User: The target is an outer membrane surface antigen from Burkholderiaceae: MLTAKWHGLCAAALLGLAWPAHAYYDHFLSGTIIGTLDKDQVAALRTTFGKALTDSDDGASVPFHLDASTSNAKSKATDGTFTPLKTRTENGQRCRKVRSELRQPGRQPERWTGWYCQQSDGDWKKTMIKD

The starting binder is a nanobody: QVQLVESGGGLVQAGGSLRLACIASGRTSDIFAMAWFRQAPGKEREFVAAINLFTDSTYYGESVKGRFTISRDNAKNTVYLQMNRLKPEDTAVYFCAAREWGGPDGASPKGYGFWGQGTQVTVSS

Backbone model:
């Protein structure tokens, strides 16, 4: 019966196109590499980023690797680089302009450039600085 | 331990604008992303917008894209939601939320561990 075959294919196609808004939005938030990083990967990212900004000279490209989290089957290994470009003191804080890149299997590389200023606790906070 | 406090809600006529603010306090260095959700009477909480505080990348629900803008204060732990061209369908309690990492459920309430008490937005026709 062609009707059952057609209904099955149409239902599958319509279901794929008519996914709930919640599932569609979750996909968009996971549409960037940074948005996919779980707890262990964020901790490693903050550590690697802080070390690169504290220890490297302007112009040095610092590679890094984040292991996939063993507690999350959807976690993917993530590679990247941090490259400090400029260093400046702003309101008594050491601030650096950093070019960043993240890479994951199956995704296009994600790149951004921004300023980060070191806080009193040693953490680097994204900060808007006009240059 | 993070505390979130919303402000800026109120009554506005259709076509108008409002700006919501969410102030985070406590261990704010642990926050990786902040978001706005909304809940109309009898409905589930709906994702509105989010910002990643490490990169400043922003994300929007389809029903608000192009009308709402999420942003943050440069020097403070405050996230804003600028709401333009408001419609009666935007009437809801708006909640600020925060999470300490990414991963799945970034557009779902269950993906967020810290919540404000909410602020009412009412759009009259």
């Amino acid at each position: 019966m062609l009707t059952a075959k057609w209904h099955g294919l149409c239902a599958a196609a319509l279901l794929g196109l008519a996914w709930p808004a919640h599932a569609y939005y979750d996909h968009f938030l996971s549409g960037t590499i940074i948005g996919t990083l779980d707890k262990d990967q964020v901790a490693a990212l903050r550590t690697t980023f802080g070390k690169a900004l504290t220890d490297s000279d302007d112009g040095a490209s610092v590679p890094f690797h984040l292991d996939a989290s063993t507690s999350n089957a959807k976690s993917k290994a993530t590679d990247g680089t941090f490259t400090p470009l400029k260093t400046r003191t702003e309101n008594g804080q050491r601030c650096r302009k950093v070019r960043s890149e993240l890479r994951q299997p199956g995704r296009q590389p994600e790149r951004w450039t921004g300023w980060y200023c070191q806080q009193s606790d040693g953490d680097w906070k994204k900060t808007m600085i006009k240059d | 331990q993070v505390q979130l406090v919303e402000s800026g809600g109120g009554l506005v006529q259709a076509g108008g604008s409002l700006r919501l603010a969410c102030i985070a306090s406590g261990r704010t260095s642990d926050i990786f992303a902040m978001a706005w959700f909304r809940q109309a009477p009898g409905k589930e909480r709906e994702f509105v917008a989010a910002i990643n505080l490490f990169t400043d990348s922003t994300y929007y629900g389809e029903s608000v894209k192009g009308r709402f803008t999420i942003s943050r204060d440069n020097a403070k732990n405050t996230v804003y939601l600028q709401m333009n061209r408001l419609k009666p369908e935007d009437t809801a309690v708006y909640f600020c939320a925060a999470r300490e990492w990414g991963g799945p459920d970034g557009a779902s309430p269950k993906g967020y561990g810290f919540w404000g008490q909410g602020t009412q937005v009412t759009v009259s026709s």

Where do they meet?

Advisor: The structures are modeled, so every contact and binding effect here is a prediction, not a measurement. Numbering runs sequentially along each chain, without an antibody scheme.

Binder F32 in CDR1, with F54 and T55 in CDR2, covers a hydrophobic patch formed by target helix residues I34, V42, L45 and F49 and strand residue W112. CDR3 lies along the target's Y25 to V42 stretch, and binder D56 forms a salt bridge with target K126.

User: Would ordering G103→S give me a better binder than I have now?

Advisor: No, the prediction is a far worse binder. This CDR3 glycine makes backbone hydrogen bonds with target G35 and L37, while serine finds no lasting contact. The binder shifts, and its F32 leaves target V42 and L45. In this arrangement, the close backbone approach may leave no room for a side chain.

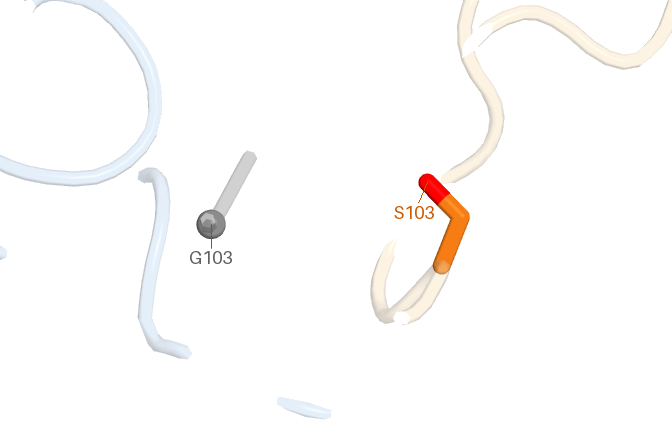
G103→S, with the old binder overlaid on the new pose, the old residue gray and the new orange; target residues, blue elsewhere, are too distant to appear. Only one of the repeated predictions is pictured each time, with dashes for its possible hydrogen bonds; only those that persist from model to model count as bonds in the text.

User: Does F54→I bind more tightly or more loosely than the running best?

Advisor: Far more loosely, the models predict. Binder F54 rests against target L45, F49 and W112, and its backbone hydrogen-bonds to target Y116. With isoleucine, no reliable binding arrangement emerges. A shorter, branched side chain probably cannot replace the broad ring.

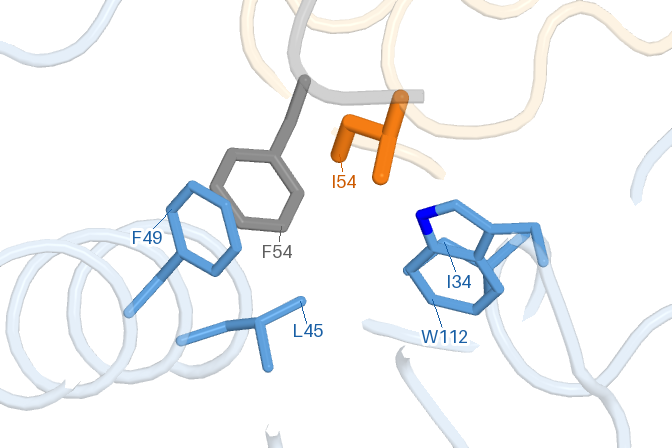
F54→I with target I34, L45, F49 and W112.

User: Should Y59→I be considered a gain-of-binding variant?

Advisor: No, a large loss is predicted. In CDR2, Y59 contacts target L29 and hydrogen-bonds to target T32. Isoleucine meets target F28 instead, and binder F47 also loses target L29. Tyrosine's reach and hydrogen bonding may both matter.

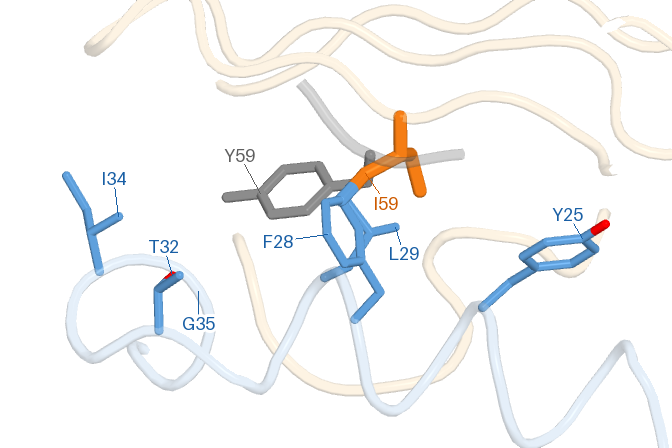
Y59→I with target residues including F28, L29 and T32.

User: Does G102→D make the binder stickier?

Advisor: No, it is expected to be less sticky. The backbone hydrogen bond from this CDR3 glycine to target L37 gives way to glancing contacts. The binder moves, and its G103 loses the bond to target G35, suggesting that aspartate disrupts the backbone pairing.

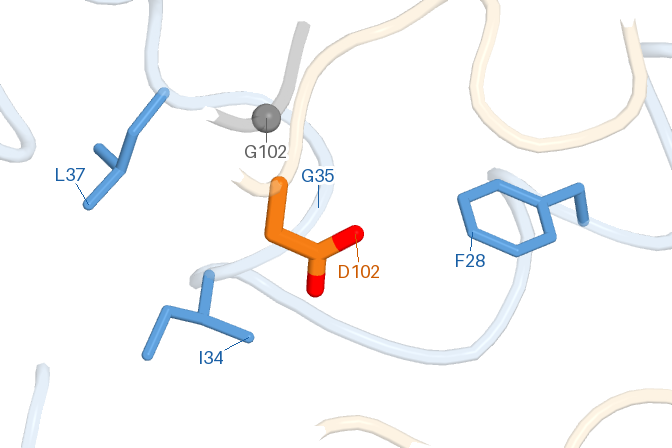
G102→D with target F28, I34, G35 and L37.

User: True or false: compared with the running best, F54→Y changes binding very little.

Advisor: False; predicted binding deteriorates sharply. This candidate cannot be placed with confidence. Tyrosine adds only a hydroxyl, but burying that polar group among target L45, F49 and W112 could be costly.

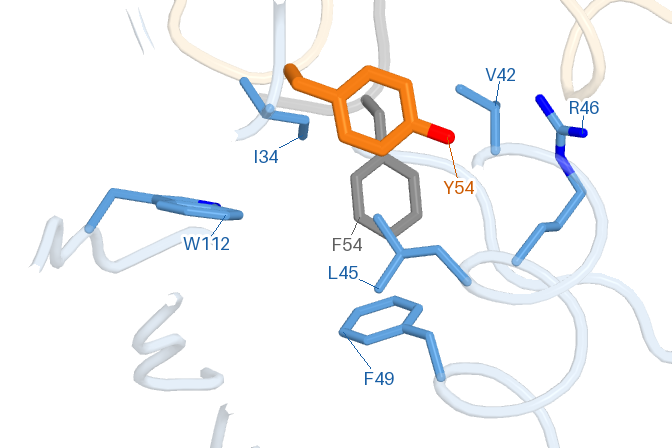
F54→Y with target residues including L45, F49 and W112.

User: Would T55→W give me a better binder?

Advisor: No, a far worse one, by prediction. Threonine fits against target I34 and W112, whereas the tryptophan candidate has no dependable pose. The space beside binder F54 may be too small for a double ring.

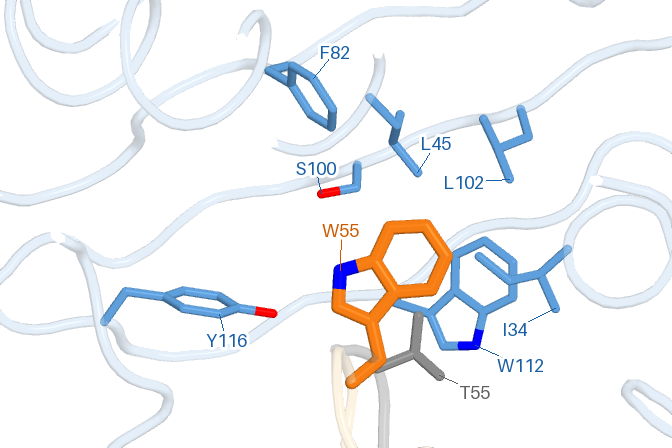
T55→W with target residues including I34, F82, W112 and Y116.

User: Is binding tighter or looser with S108→L?

Advisor: Neither; it is predicted to bind about as well. This CDR3 serine has no persistent target contact, and leucine only grazes target D26, so it probably buries little surface. Binder W101 loses target V42 without evident cost. The starting design remains the running best.

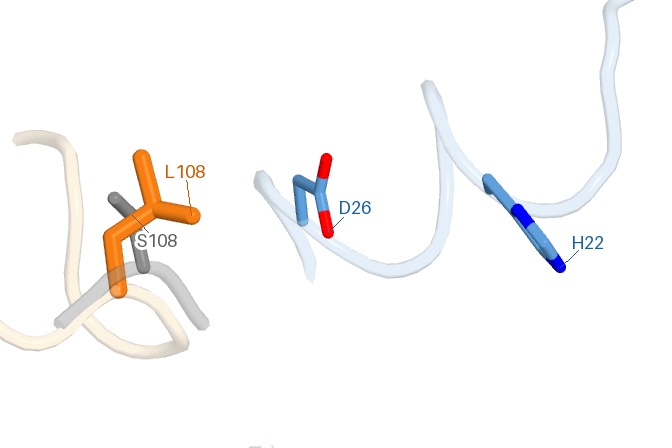
S108→L with target H22 and D26.

User: Does G102→S count as a gain-of-binding substitution?

Advisor: No, it loses much of its computed binding. Serine brushes target L37 without glycine's backbone hydrogen bond. The pose moves, separating binder F32 from target L45 and binder F47 from target L29. Even a small side chain seems to disturb this loop.

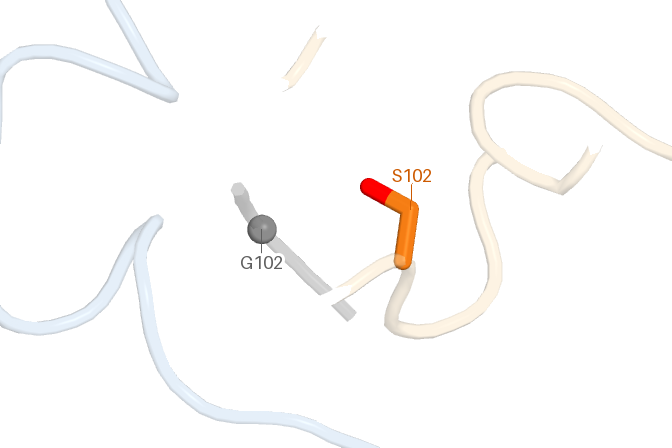
G102→S, with the old binder overlaid on the new pose and no target residue near enough to draw.

User: Is the binder stickier with W101→R?

Advisor: No, it is modeled as far less sticky. In CDR3, W101 lies against target D38, K39 and V42. Arginine might seem a partner for that aspartate, but the candidate finds no convincing placement. The broad ring probably matters, and target K39 could repel a positive charge.

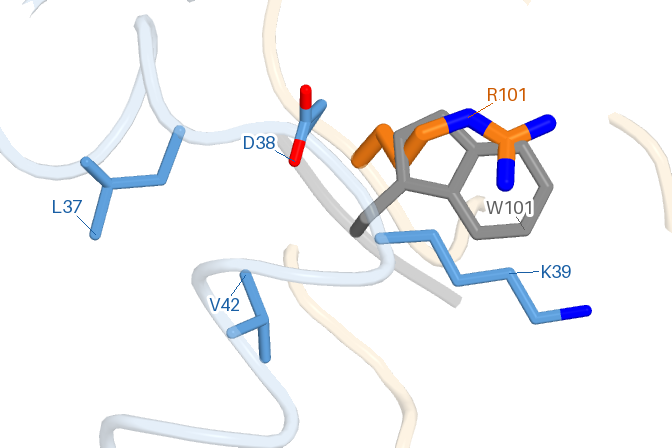
W101→R with target L37, D38, K39 and V42.

User: True or false: D105→M makes little difference to binding.

Advisor: False; predicted binding improves. This CDR3 aspartate sits near target D26, another negative charge. Methionine makes no stable contact in this candidate, so relief of repulsion is a plausible cause. Binder E100 also gains a salt bridge with target K39, and binder Y59 settles against target T32, though binder W101 loses target V42. This becomes the running best.

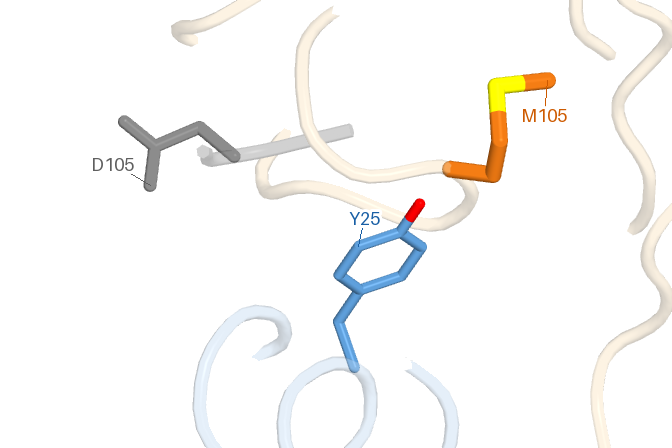
D105→M with target Y25, the old binder overlaid on the new pose.

User: Would adding L53→D give me a better binder than I have now?

Advisor: Yes, a better one is predicted. Both leucine and aspartate at this CDR2 position only skim target K126. A negative charge may suit that lysine's surroundings, but no new salt bridge appears, so direct contacts don't explain the gain. The binder shifts, bringing its S29 against target D123 and its F54 against target I34, while its F32 leaves target L45. The running best is now L53→D/D105→M.

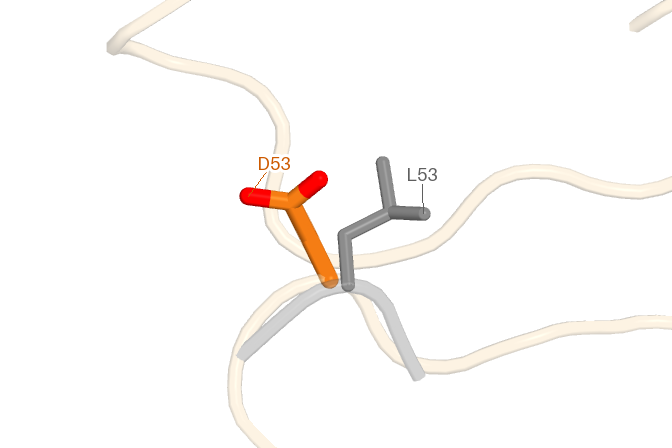
L53→D, with no target residue near enough to draw.

User: On this background, does G103→S bind more tightly or more loosely?

Advisor: More tightly, according to the prediction. Glycine here bonds only to the backbone of target G35, no longer to L37, so there may be less to lose than in the starting design. Serine itself just grazes target V42. The binder repositions, however, and its R27 and D30 form salt bridges with target D121 and R46, respectively. These may outweigh lost contacts and binder D30's approach to the like-charged target D123. The substitution joins the running best.

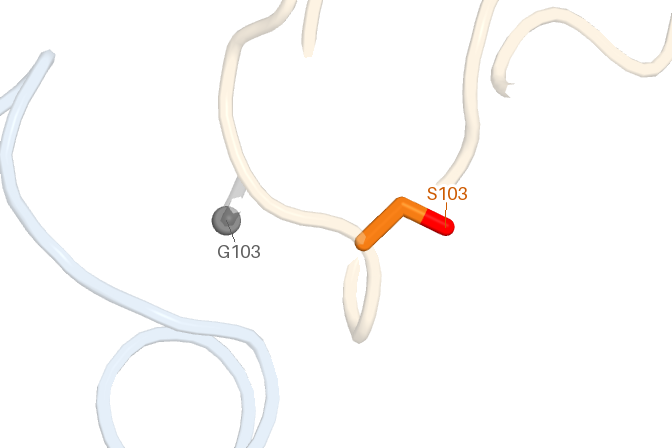
G103→S, with the old binder overlaid on the new pose and no target residue within drawing range.

User: Should F32→L be considered a gain-of-binding variant?

Advisor: No, computed binding drops steeply. Binder F32 covers target I34 and V42, and with leucine the complex has no trustworthy pose. Hydrophobicity alone seems insufficient without the ring's size and flat shape.

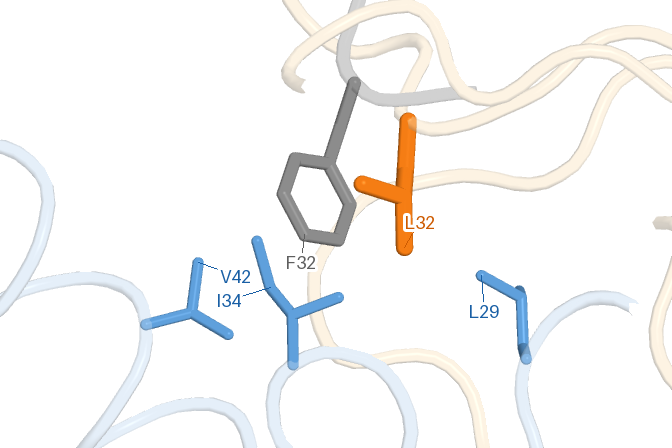
F32→L with target L29, I34 and V42.

User: Does F54→Y make the present running best stickier?

Advisor: No, far less sticky in the models. Binder F54 now nestles among target L45, F49, F82, W112 and Y116. Tyrosine gains target I34 but loses packing with L45, F82 and Y116, along with the backbone hydrogen bond to W112. Again, the hydroxyl seems ill suited to this hydrophobic pocket.

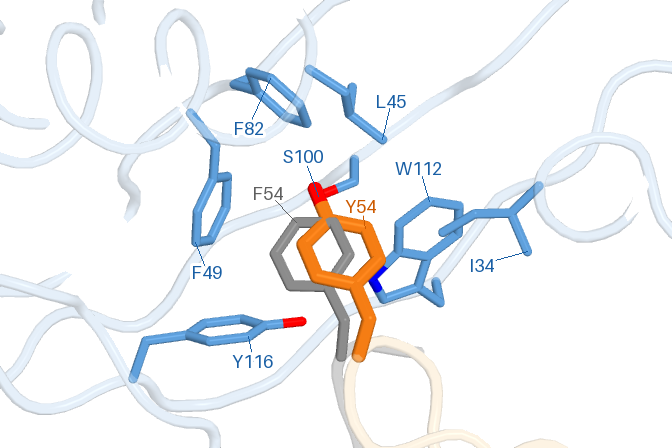
F54→Y with target residues including L45, F49, F82, W112 and Y116.

User: True or false: T55→Y changes binding very little.

Advisor: False; expected binding deteriorates greatly. Tyrosine trades threonine's contacts with target I34 and W112 for F49, Y116 and W124. The binder shifts, its F54 loses target F82, and its R27 loses the salt bridge to target D121. As with tryptophan, a large ring appears not to fit in threonine's place.

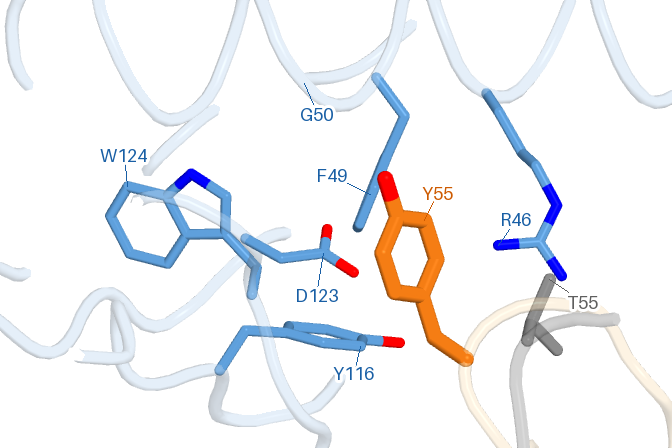
T55→Y with target residues including F49, Y116 and W124, the old binder overlaid on the new pose.

User: Would ordering G106→L get me a better binder?

Advisor: No, it is predicted to be far worse. This CDR3 glycine lightly touches target L29, while leucine presses against target F28 and L29. But the binder moves, and despite some new contacts, its R27 and D30 lose their salt bridges. The added packing apparently comes at the expense of the wider interface.

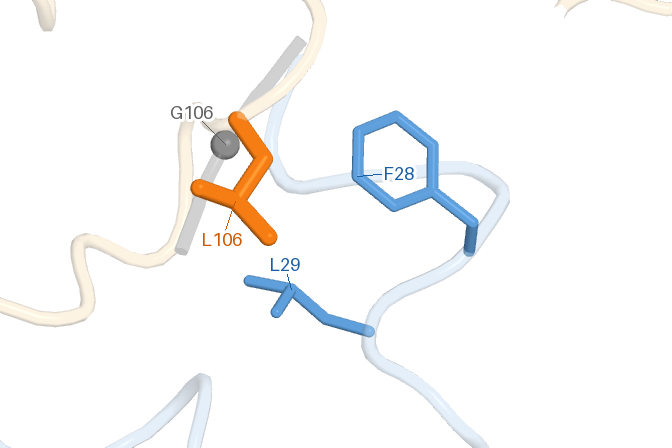
G106→L with target F28 and L29, the old binder overlaid on the new pose.

User: Does G102→R bind more tightly or more loosely than the running best?

Advisor: More loosely, by prediction. Glycine now skims target K39, V42 and A43, and arginine skims only the first two. Such faint contacts explain little, though lost loop flexibility would fit all three substitutions at this position.

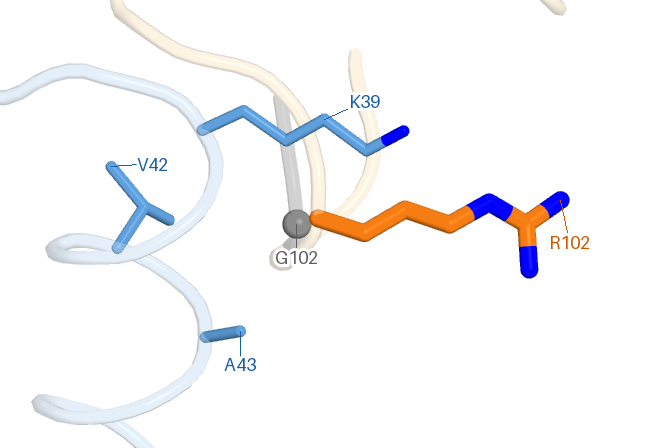
G102→R with target K39, V42 and A43.

User: Which candidate is best overall?

Advisor: The one carrying L53→D/G103→S/D105→M, which has a confidently modeled interface and is predicted to bind far better than the start: QVQLVESGGGLVQAGGSLRLACIASGRTSDIFAMAWFRQAPGKEREFVAAINDFTDSTYYGESVKGRFTISRDNAKNTVYLQMNRLKPEDTAVYFCAAREWGSPMGASPKGYGFWGQGTQVTVSS

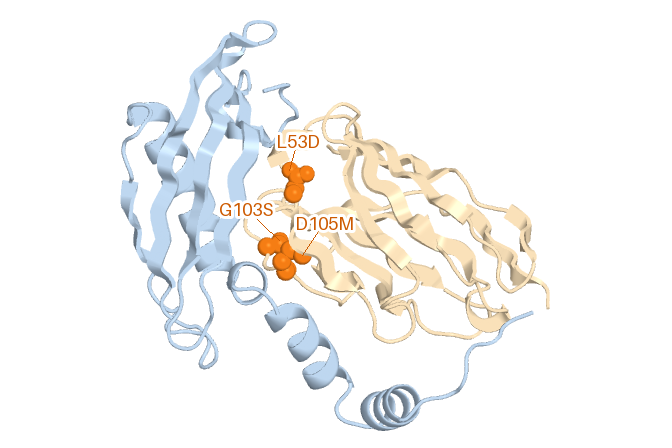
The final complex, with the target pale blue, the binder pale orange and the substituted side chains as orange spheres.

User: What does this target want from a binder?

Advisor: The predictions favor a closely fitted aromatic core. That means phenylalanine at binder position 54 in the pocket of target L45, F49, F82, W112 and Y116, a compact threonine beside it at 55, and phenylalanine at 32 over target I34 and V42. They also favor binder Y59, which packs against target F28 and L29 and hydrogen-bonds to T32, and binder W101, which ends up against target V42, L45 and R46.

Around that core, the models favor complementary charges: binder R27, D30 and D56 pair with target D121, R46 and K126, respectively. In the binder, they prefer aspartate to leucine at 53, and neutral methionine to aspartate at 105, where it finally rests on target G35. Serine at binder 103 is favored with those two substitutions present, but strongly disfavored in the starting design.

The predictions argue against replacing the binder's core rings with aliphatic or charged side chains, adding a hydroxyl at 54, putting large rings at 55, or giving up the glycines at 102 and 106.